# A Nanobody on a Greasy Patch Ringed by Acids

How does a small protein hold a surface that is oily in the middle and negatively charged around it? That was the problem posed by this site on a CBS domain-containing protein from a Rhodospirillaceae bacterium. V81, V91, M95, F101 and L107 offered greasy surface, while D79, E86, D87, E94 and D98 supplied acid. Some loops also exposed backbone, which could take part in hydrogen bonds.

The binder was a nanobody, a single antibody domain that makes most of its contacts through three loops, CDR1 to CDR3. All structures and binding outcomes described here were computed; none was measured in a laboratory. Residues are numbered sequentially along each chain, not by an antibody scheme.

Target sequence: MKIKELPLAKASDLASTRPEETVPQVARELTDRNIGALPVVDQSGNLVGIISERDIVQCFAESNGAINGKTVSDLMTTDVVTCSSEDDVSVIMEMMDDNKFRHIPVLDNGRLHSIISSRDVMTEVLRESKAHIKNLGLAYETVR

Starting nanobody sequence: EVQLVESGGGLVQAGGSLRLSCVASGINIANQIMAWYRQPPGNERDWVATILNEWKKYADSVKGRFTVSRDNAKNTLYLQMNSLEPEDTATYYCWDSYHAIWGQGTLVTVSS

Predicted structure:
């Protein structure tokens, strides 16, 4: 199964943020969209980072609540590992688990396509596995 | 202008070894998901191995025989293939996940 076959990877209305956005605004966007991370893109549409709820919580803790005046560029992860919509889901899932990645941006020809979470990948793999087991059960009943 | 150029393919007898190289230009392979795939004659392209920094994963059919590695100074990805079998005959492709591009491929033929 390829990354492009995941329901989460097909959102053409991809939310993203920019390095100059304020942290409170990004926190609101994460909350409003019920998502754990946003890709950070520059004016040319190039991926330049990723910012997560965890980054914001860590900043809040380290600054004793002094988060005003900080921007996405102050908090974002810049050395971002990405995958392709053409990559195999099982390989990417294993890579994320082994390397403790919670989110990974998905690129198509060097351009941001989507972002996936390890939880959402696991949920979809489990859904497919349950459907496969049910189909094997139905095939067994038919043969008998 | 991103390019991947594979080399090192050829004809080898069963039990032999080859090392494939993939020289990347226009990208930096460090901290990038890179992979090797192969396409047997008349078949679909099959996954062989993936590397991200120190993390490596192999298809079951090649585990213990193939090793993927990289040399960041040369911007080059390698595939060391040992104990080659006729079933390993294929065109081998380097894959750059970031740009979703393939190299031109290098043919490996394993004779019995």
């Amino acid at each position: 199964m390829k990354i492009k076959e995941l329901p989460l990877a097909k959102a053409s209305d991809l939310a993203s943020t920019r390095p100059e956005e304020t942290v409170p605004q990004v926190a609101r966007e994460l909350t409003d969209r019920n998502i754990g991370a946003l890709p950070v893109v520059d004016q040319s549409g190039n991926l330049v980072g990723i910012i997560s709820e965890r980054d914001i919580v860590q900043c809040f803790a380290e600054s004793n609540g002094a988060i005003n005046g900080k921007t996405v560029s102050d908090l974002m992860t810049t050395d971002v590992v990405t995958c392709s919509s053409e990559d195999d889901v099982s390989v990417i899932m294993e890579m994320m688990d082994d390397n403790k990645f919670r989110h990974i941006p998905v690129l198509d020809n060097g351009r941001l396509h989507s972002i996936i979470s390890s939880r959402d990948v696991m949920t979809e793999v489990l859904r497919e596995s349950k459907a496969h087991i049910k189909n094997l059960g139905l095939a067994y009943e038919t043969v008998r | 202008e991103v390019q991947l150029v594979e080399s090192g393919g050829g004809l080898v007898q069963a039990g032999g070894s080859l090392r494939l190289s993939c020289v990347a230009s226009g990208i930096n392979i460090a901290n990038q998901i890179m992979a090797w795939y192969r396409q047997p004659p008349g078949n679909e392209r099959d996954w062989v191995a993936t590397i991200l920094n120190e993390w490596k994963k192999y298809a079951d059919s090649v585990k213990g025989r193939f090793t993927v590695s990289r040399d960041n100074a040369k911007n080059t990805l390698y595939l060391q293939m040992n104990s080659l079998e006729p079933e390993d005959t294929a065109t081998y492709y380097c894959w750059d996940s970031y740009h979703a591009i393939w190299g031109q491929g290098t043919l490996v033929t394993v004779s019995s």

In the starting model, L52 and W55 in CDR2 covered much of the greasy surface, and K57 formed a salt bridge with target E94. In CDR1, N31 hydrogen-bonded to target D79. In CDR3, W95 and S97 both hydrogen-bonded to target D87, and Y98 lay nearby.

## Y98R

The first design carried Y98R, in CDR3, and was strongly favored by the calculation over the start. Y98 had rested on target T82 and L107 and shared a backbone-to-backbone hydrogen bond with G110. R98 kept the contact with L107, and its side chain hydrogen-bonded to the backbone of V80. A likely reason is charge: a positive side chain should suit this acid-rich site better than a neutral ring. Y98R was carried forward as the best design so far.

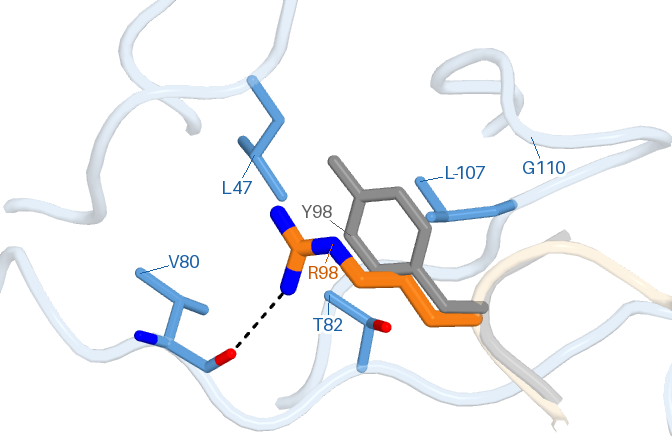
Close-up of Y98R, with the old side chain in gray, the new one in orange and target residues including V80, T82, L107 and G110 in blue. These views use one predicted model apiece and draw its polar contacts as dashes; the text goes by what most predictions agree on, which may be fewer bonds.

## I33T + T50G + R98K

Next came I33T in CDR1, T50G in CDR2 and R98K in CDR3, made together. The calculation strongly disfavored this design, and the model gave no trustworthy placement on the target. Before the change, I33 had touched V81 and C83, T50 had touched V91, and R98 had reached V80 and L107. I33T put a polar group where a greasy one had been, and T50G removed a side chain altogether, so lost greasy contact may have contributed. The three substitutions could not be separated, and the best design so far stayed in place.

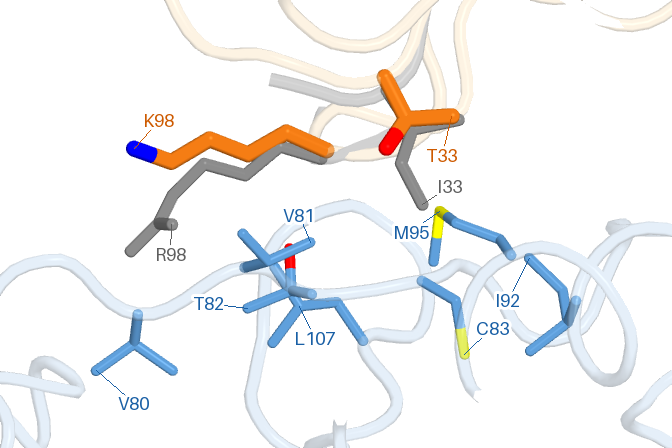
Close-up of I33T and R98K, with target residues including V80, V81, C83 and L107 drawn.

## I33V + S97R + R98K

This design combined I33V in CDR1 with S97R and R98K in CDR3. It too was strongly disfavored, again without a reliable pose. S97 had been a small, polar residue whose side chain hydrogen-bonded to target D87 and to the backbone of S84. Arginine is far bulkier, and may not have fitted in its place. That remained a suspicion, since all three substitutions arrived at once. None was kept.

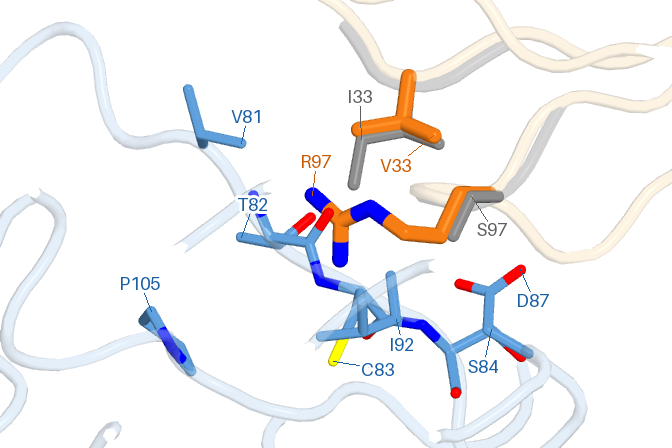
Close-up of S97R and I33V, laid onto the earlier design's pose, with target residues including V81, C83, S84 and D87 drawn.

## N28T

N28T, in CDR1, came out about level with the best design so far. Neither asparagine nor threonine made a steady contact with the target, which fits the flat result. The one shift nearby was that binder W55 regained a contact with target N99, with no visible benefit in the prediction. The substitution was not carried forward.

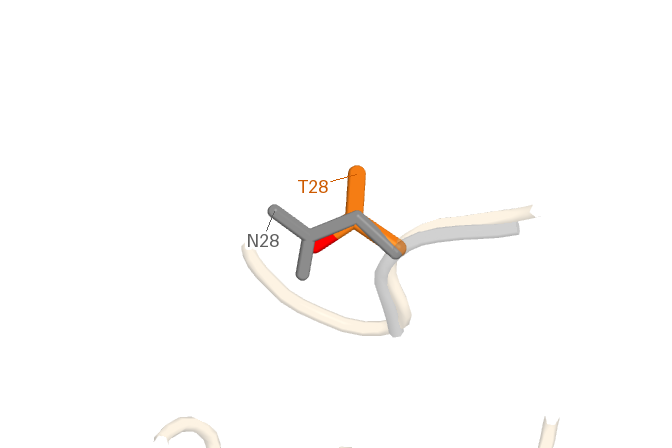
Close-up of N28T, with no target residue close enough to be drawn.

## L52V

At the centre of CDR2, L52V was disfavored by the calculation. L52 had reached three greasy target residues: V81, M95 and F101. The shorter valine still touched V81 and M95 but lost F101. Binder N31 also lost its hydrogen bond to the backbone of D79 and its close contact with that residue. The simplest inference is size: valine was too small to cover the same greasy surface. Leucine was retained.

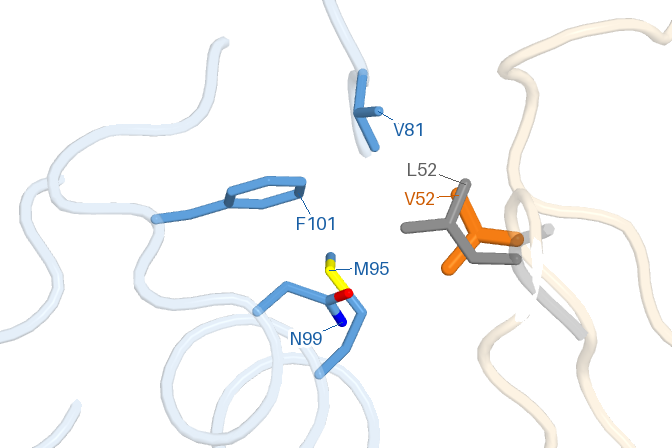
Close-up of L52V, with target residues V81, M95, N99 and F101 drawn.

## A100T

A100T, in CDR3, left the prediction essentially unchanged. Alanine had only grazed target N109, whereas threonine's side chain hydrogen-bonded to the N109 backbone. Binder W95 also gained contact with S84, while W55 exchanged V91 for N99. On paper that looks like a gain, yet the calculation gave it no credit, and the contacts don't say why. The best design so far kept its alanine.

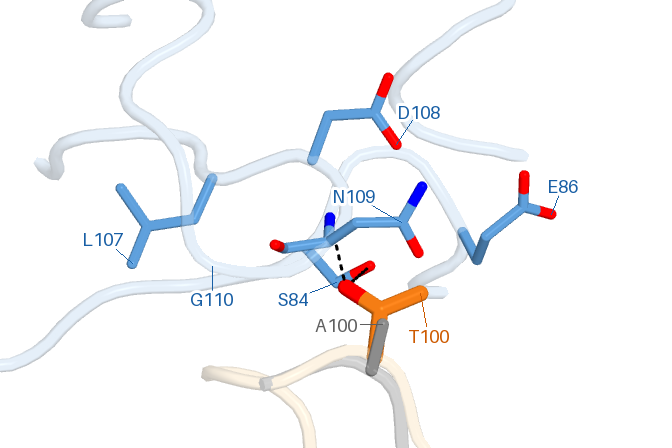
Close-up of A100T, with target residues including S84, E86, N109 and G110 drawn.

## L52I + S97V + R98L

Three substitutions came together here: L52I in CDR2, and S97V and R98L in CDR3. The design was strongly disfavored, and its pose could not be trusted. S97V replaced a side chain that had hydrogen-bonded to D87 and the S84 backbone with one that cannot hydrogen-bond, and R98L removed a positive charge. Lost polarity is therefore a reasonable suspect, though no single substitution could be blamed. The design was set aside.

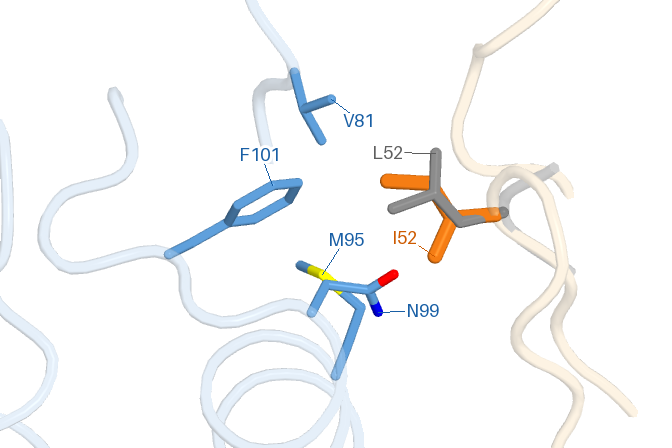
Close-up of L52I, laid onto the earlier design's pose, with target residues V81, M95, N99 and F101 drawn.

## T50I + S97V + A100S

T50I in CDR2 was joined by S97V and A100S in CDR3. Once more the calculation came down heavily against the design, with no dependable pose. T50 had touched target V91, A100 had only brushed N109, and S97 had held its two hydrogen bonds. Valine's inability to replace those bonds may have mattered, but this combination didn't isolate it either. The best design so far was unchanged.

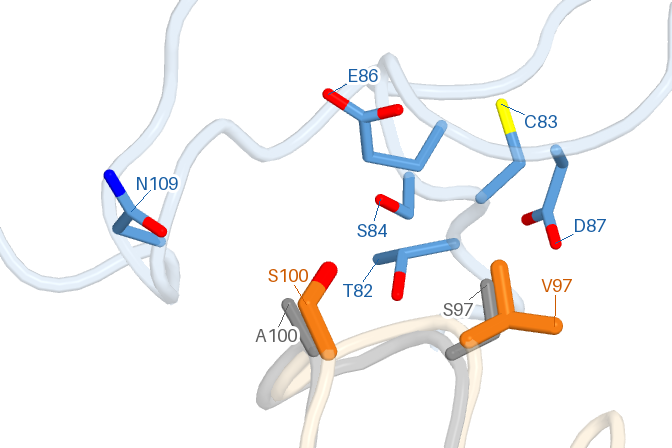
Close-up of S97V and A100S, laid onto the earlier design's pose, with target residues including S84, D87 and N109 drawn.

## L52Q + K57V + R98Y

This design paired L52Q and K57V in CDR2 with R98Y in CDR3, and it was disfavored. The nanobody also moved to a different part of the target. There Q52 hydrogen-bonded to target E53, binder V57 sat against target V57 and A61, and Y98 contacted R28, T31 and D32, with hydrogen bonds to R28 and D32. The combination had swapped a greasy residue for a polar one and removed two positive charges, which may have weakened its preference for the original acid-ringed patch. The individual shares are unknown, and nothing was carried forward.

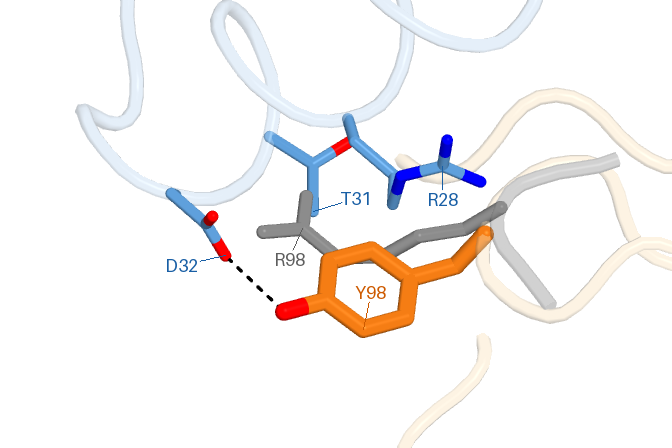
Close-up of R98Y, with the old binder laid onto the new pose and target residues R28, T31 and D32 drawn.

## L52I

Tested alone, L52I was strongly disfavored. Isoleucine kept the contacts with V81 and M95 but lost F101, and binder N31 lost its hydrogen bond to the D79 backbone. Isoleucine is as greasy as leucine and about the same size, so the difference probably lay in its shape. Why it fared even worse than valine is not explained by the contacts. L52 stayed.

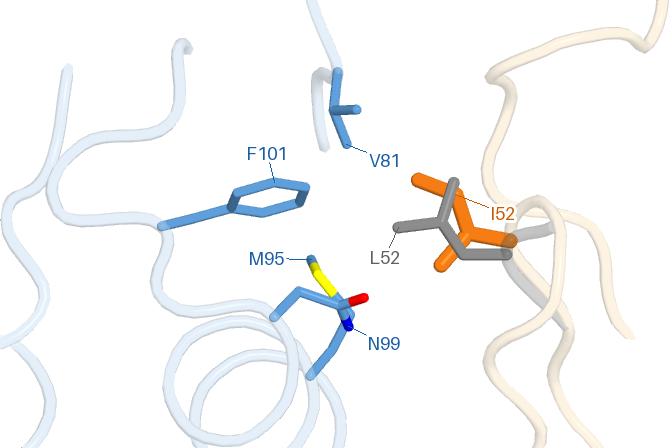
Close-up of L52I on its own, with target residues V81, M95, N99 and F101 drawn.

## N31M

In CDR1, N31M was disfavored by the calculation. N31 had hydrogen-bonded to both the side chain and the backbone of target D79 while resting against it. M31 made only glancing contact with D79 and V81. Methionine is greasy and could not replace asparagine's hydrogen bonds beside an acid, which plausibly explains the loss. The asparagine was kept.

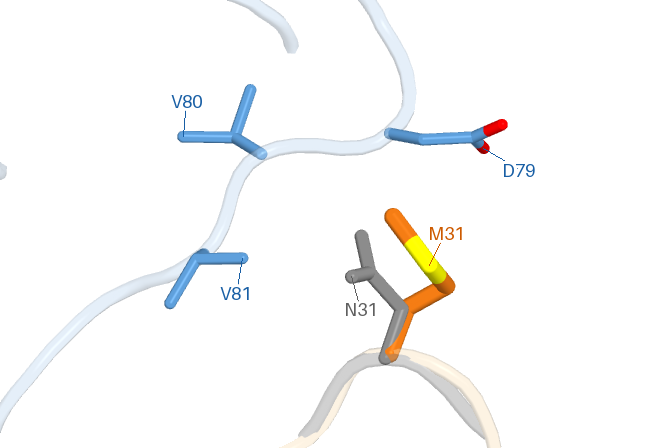
Close-up of N31M, with target residues D79, V80 and V81 drawn.

## A30S + Q32I + H99N

A30S and Q32I in CDR1 were made together with H99N in CDR3, and the set was favored over the best design so far. The contacts offer little explanation. Residues 30 and 32 made no steady contact with the target before or after. H99 had only grazed G110, and N99 only grazed N109 and G110. Elsewhere, binder W55 regained its contact with target N99. Which substitution helped remains open, so all three were carried forward together, alongside R98.

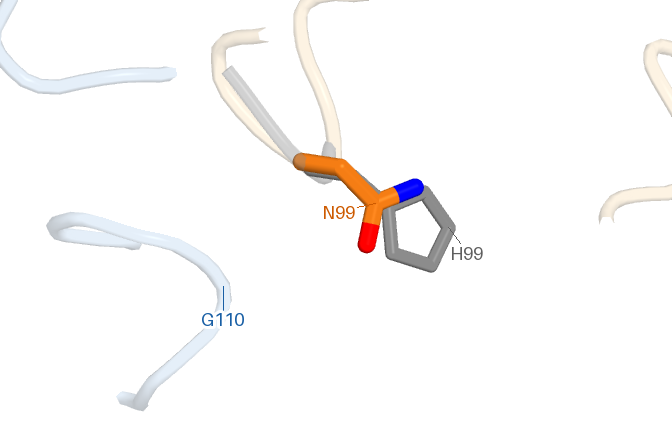
Close-up of H99N, with target residue G110 drawn.

## W55F

W55F, in CDR2, was disfavored against the new best design. W55 had lain across target E94, M95, D98 and N99 and hydrogen-bonded to D98. Phenylalanine kept the first three contacts but lost N99 and the hydrogen bond. It is a smaller aromatic ring with no hydrogen-bonding group, which fits the weaker prediction. Tryptophan remained.

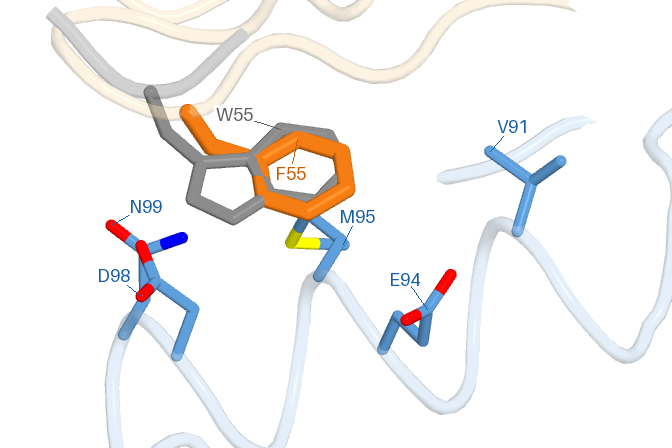
Close-up of W55F, with target residues V91, E94, M95, D98 and N99 drawn.

## R98K

On its own, R98K scarcely moved the prediction. In the current best design, R98 hydrogen-bonded to T82 and to the backbone of V80. K98 lost both bonds and made only light contact with T82, L107 and G110. Since lysine is also positively charged, charge may have mattered more here than those particular bonds. Arginine was kept.

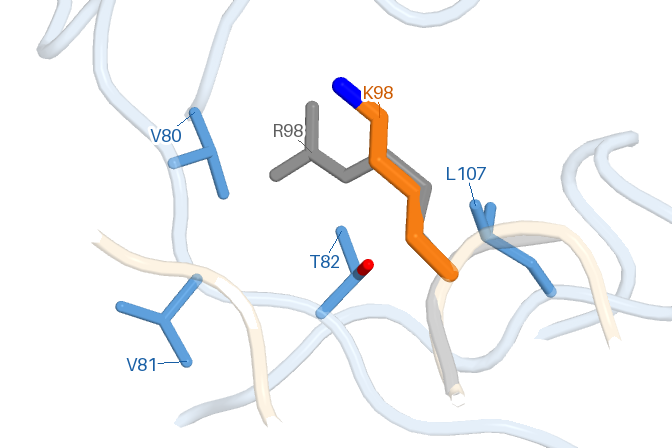
Close-up of R98K on its own, with target residues V80, V81, T82 and L107 drawn.

## N31A

N31A was disfavored by the calculation. Alanine lost both hydrogen bonds to D79 and only skimmed D79 and V81, much as methionine had. A small side chain and a long greasy one thus failed alike, pointing to asparagine's polar group as the useful feature. N31 was retained.

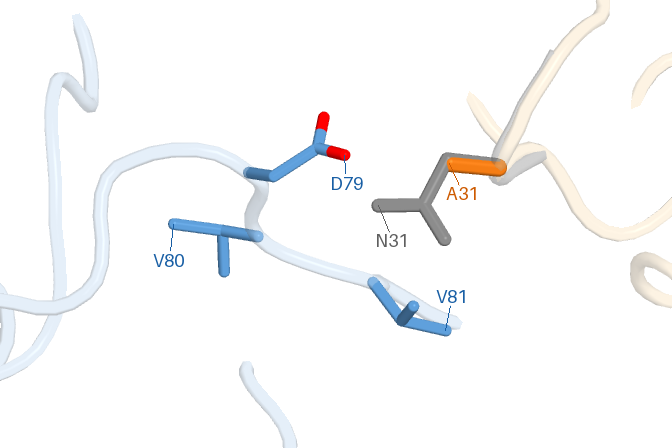
Close-up of N31A, with target residues D79, V80 and V81 drawn.

## R98F

R98F was strongly disfavored. Phenylalanine rested on target L107 but lost the hydrogen bonds to T82 and the V80 backbone, along with the positive charge. Greasy contact with L107 evidently didn't compensate in the model, which again fits a preference for charge. The best design so far stood.

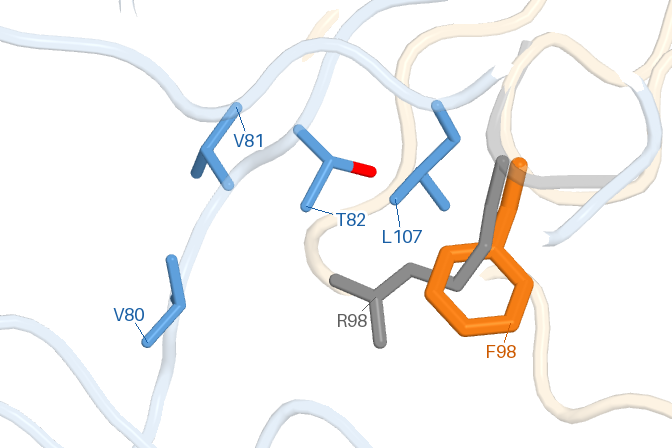
Close-up of R98F, with target residues V80, V81, T82 and L107 drawn.

## The best design overall

The overall best was the design carrying Y98R + A30S + Q32I + H99N. The calculation strongly favored it over the starting nanobody, with a confidently predicted interface.

Final nanobody sequence: EVQLVESGGGLVQAGGSLRLSCVASGINISNIIMAWYRQPPGNERDWVATILNEWKKYADSVKGRFTVSRDNAKNTLYLQMNSLEPEDTATYYCWDSRNAIWGQGTLVTVSS

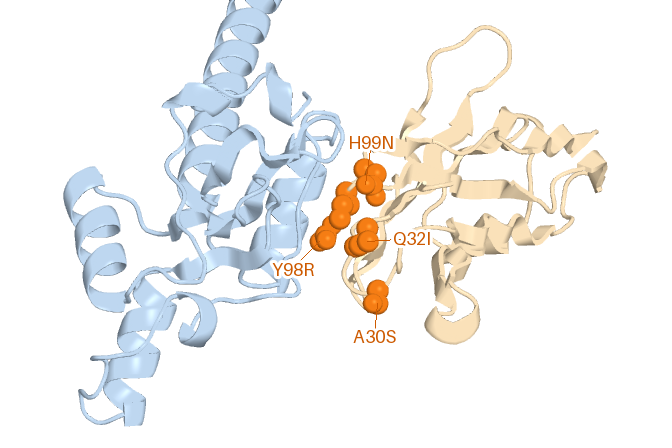
The whole final complex, with the target in pale blue, the binder in pale orange and the side chains that differ from the start as orange spheres.

## What this target wants from a binder

The predictions favored a binder that covered the greasy patch snugly and answered the surrounding acids with polar or positive groups. At position 52, they favored leucine, which reached V81, M95 and F101; valine and isoleucine each lost F101 and fared worse. At 55, they favored tryptophan, a broad aromatic that could also hydrogen-bond to D98.

Position 31 called for asparagine beside D79, since neither alanine nor methionine could replace its hydrogen bonds. Position 98 called for positive charge: arginine and lysine were nearly equal, while tyrosine and phenylalanine did worse.

Other advice is less certain. S97 and K57 made sensible polar contacts with acidic residues, and I33 and T50 touched greasy ones, but all four were changed only in combinations. Keeping them is the cautious choice, not a proven need. W47 and W95 also contributed contacts but were never varied. Positions 28 and 100 tolerated threonine without clear gain, and the benefit of A30S, Q32I and H99N belongs to the set.

What the predictions warned against was trimming or reshaping the greasy side chain at 52, giving up the hydrogen bonds at 31, and placing a neutral aromatic at 98.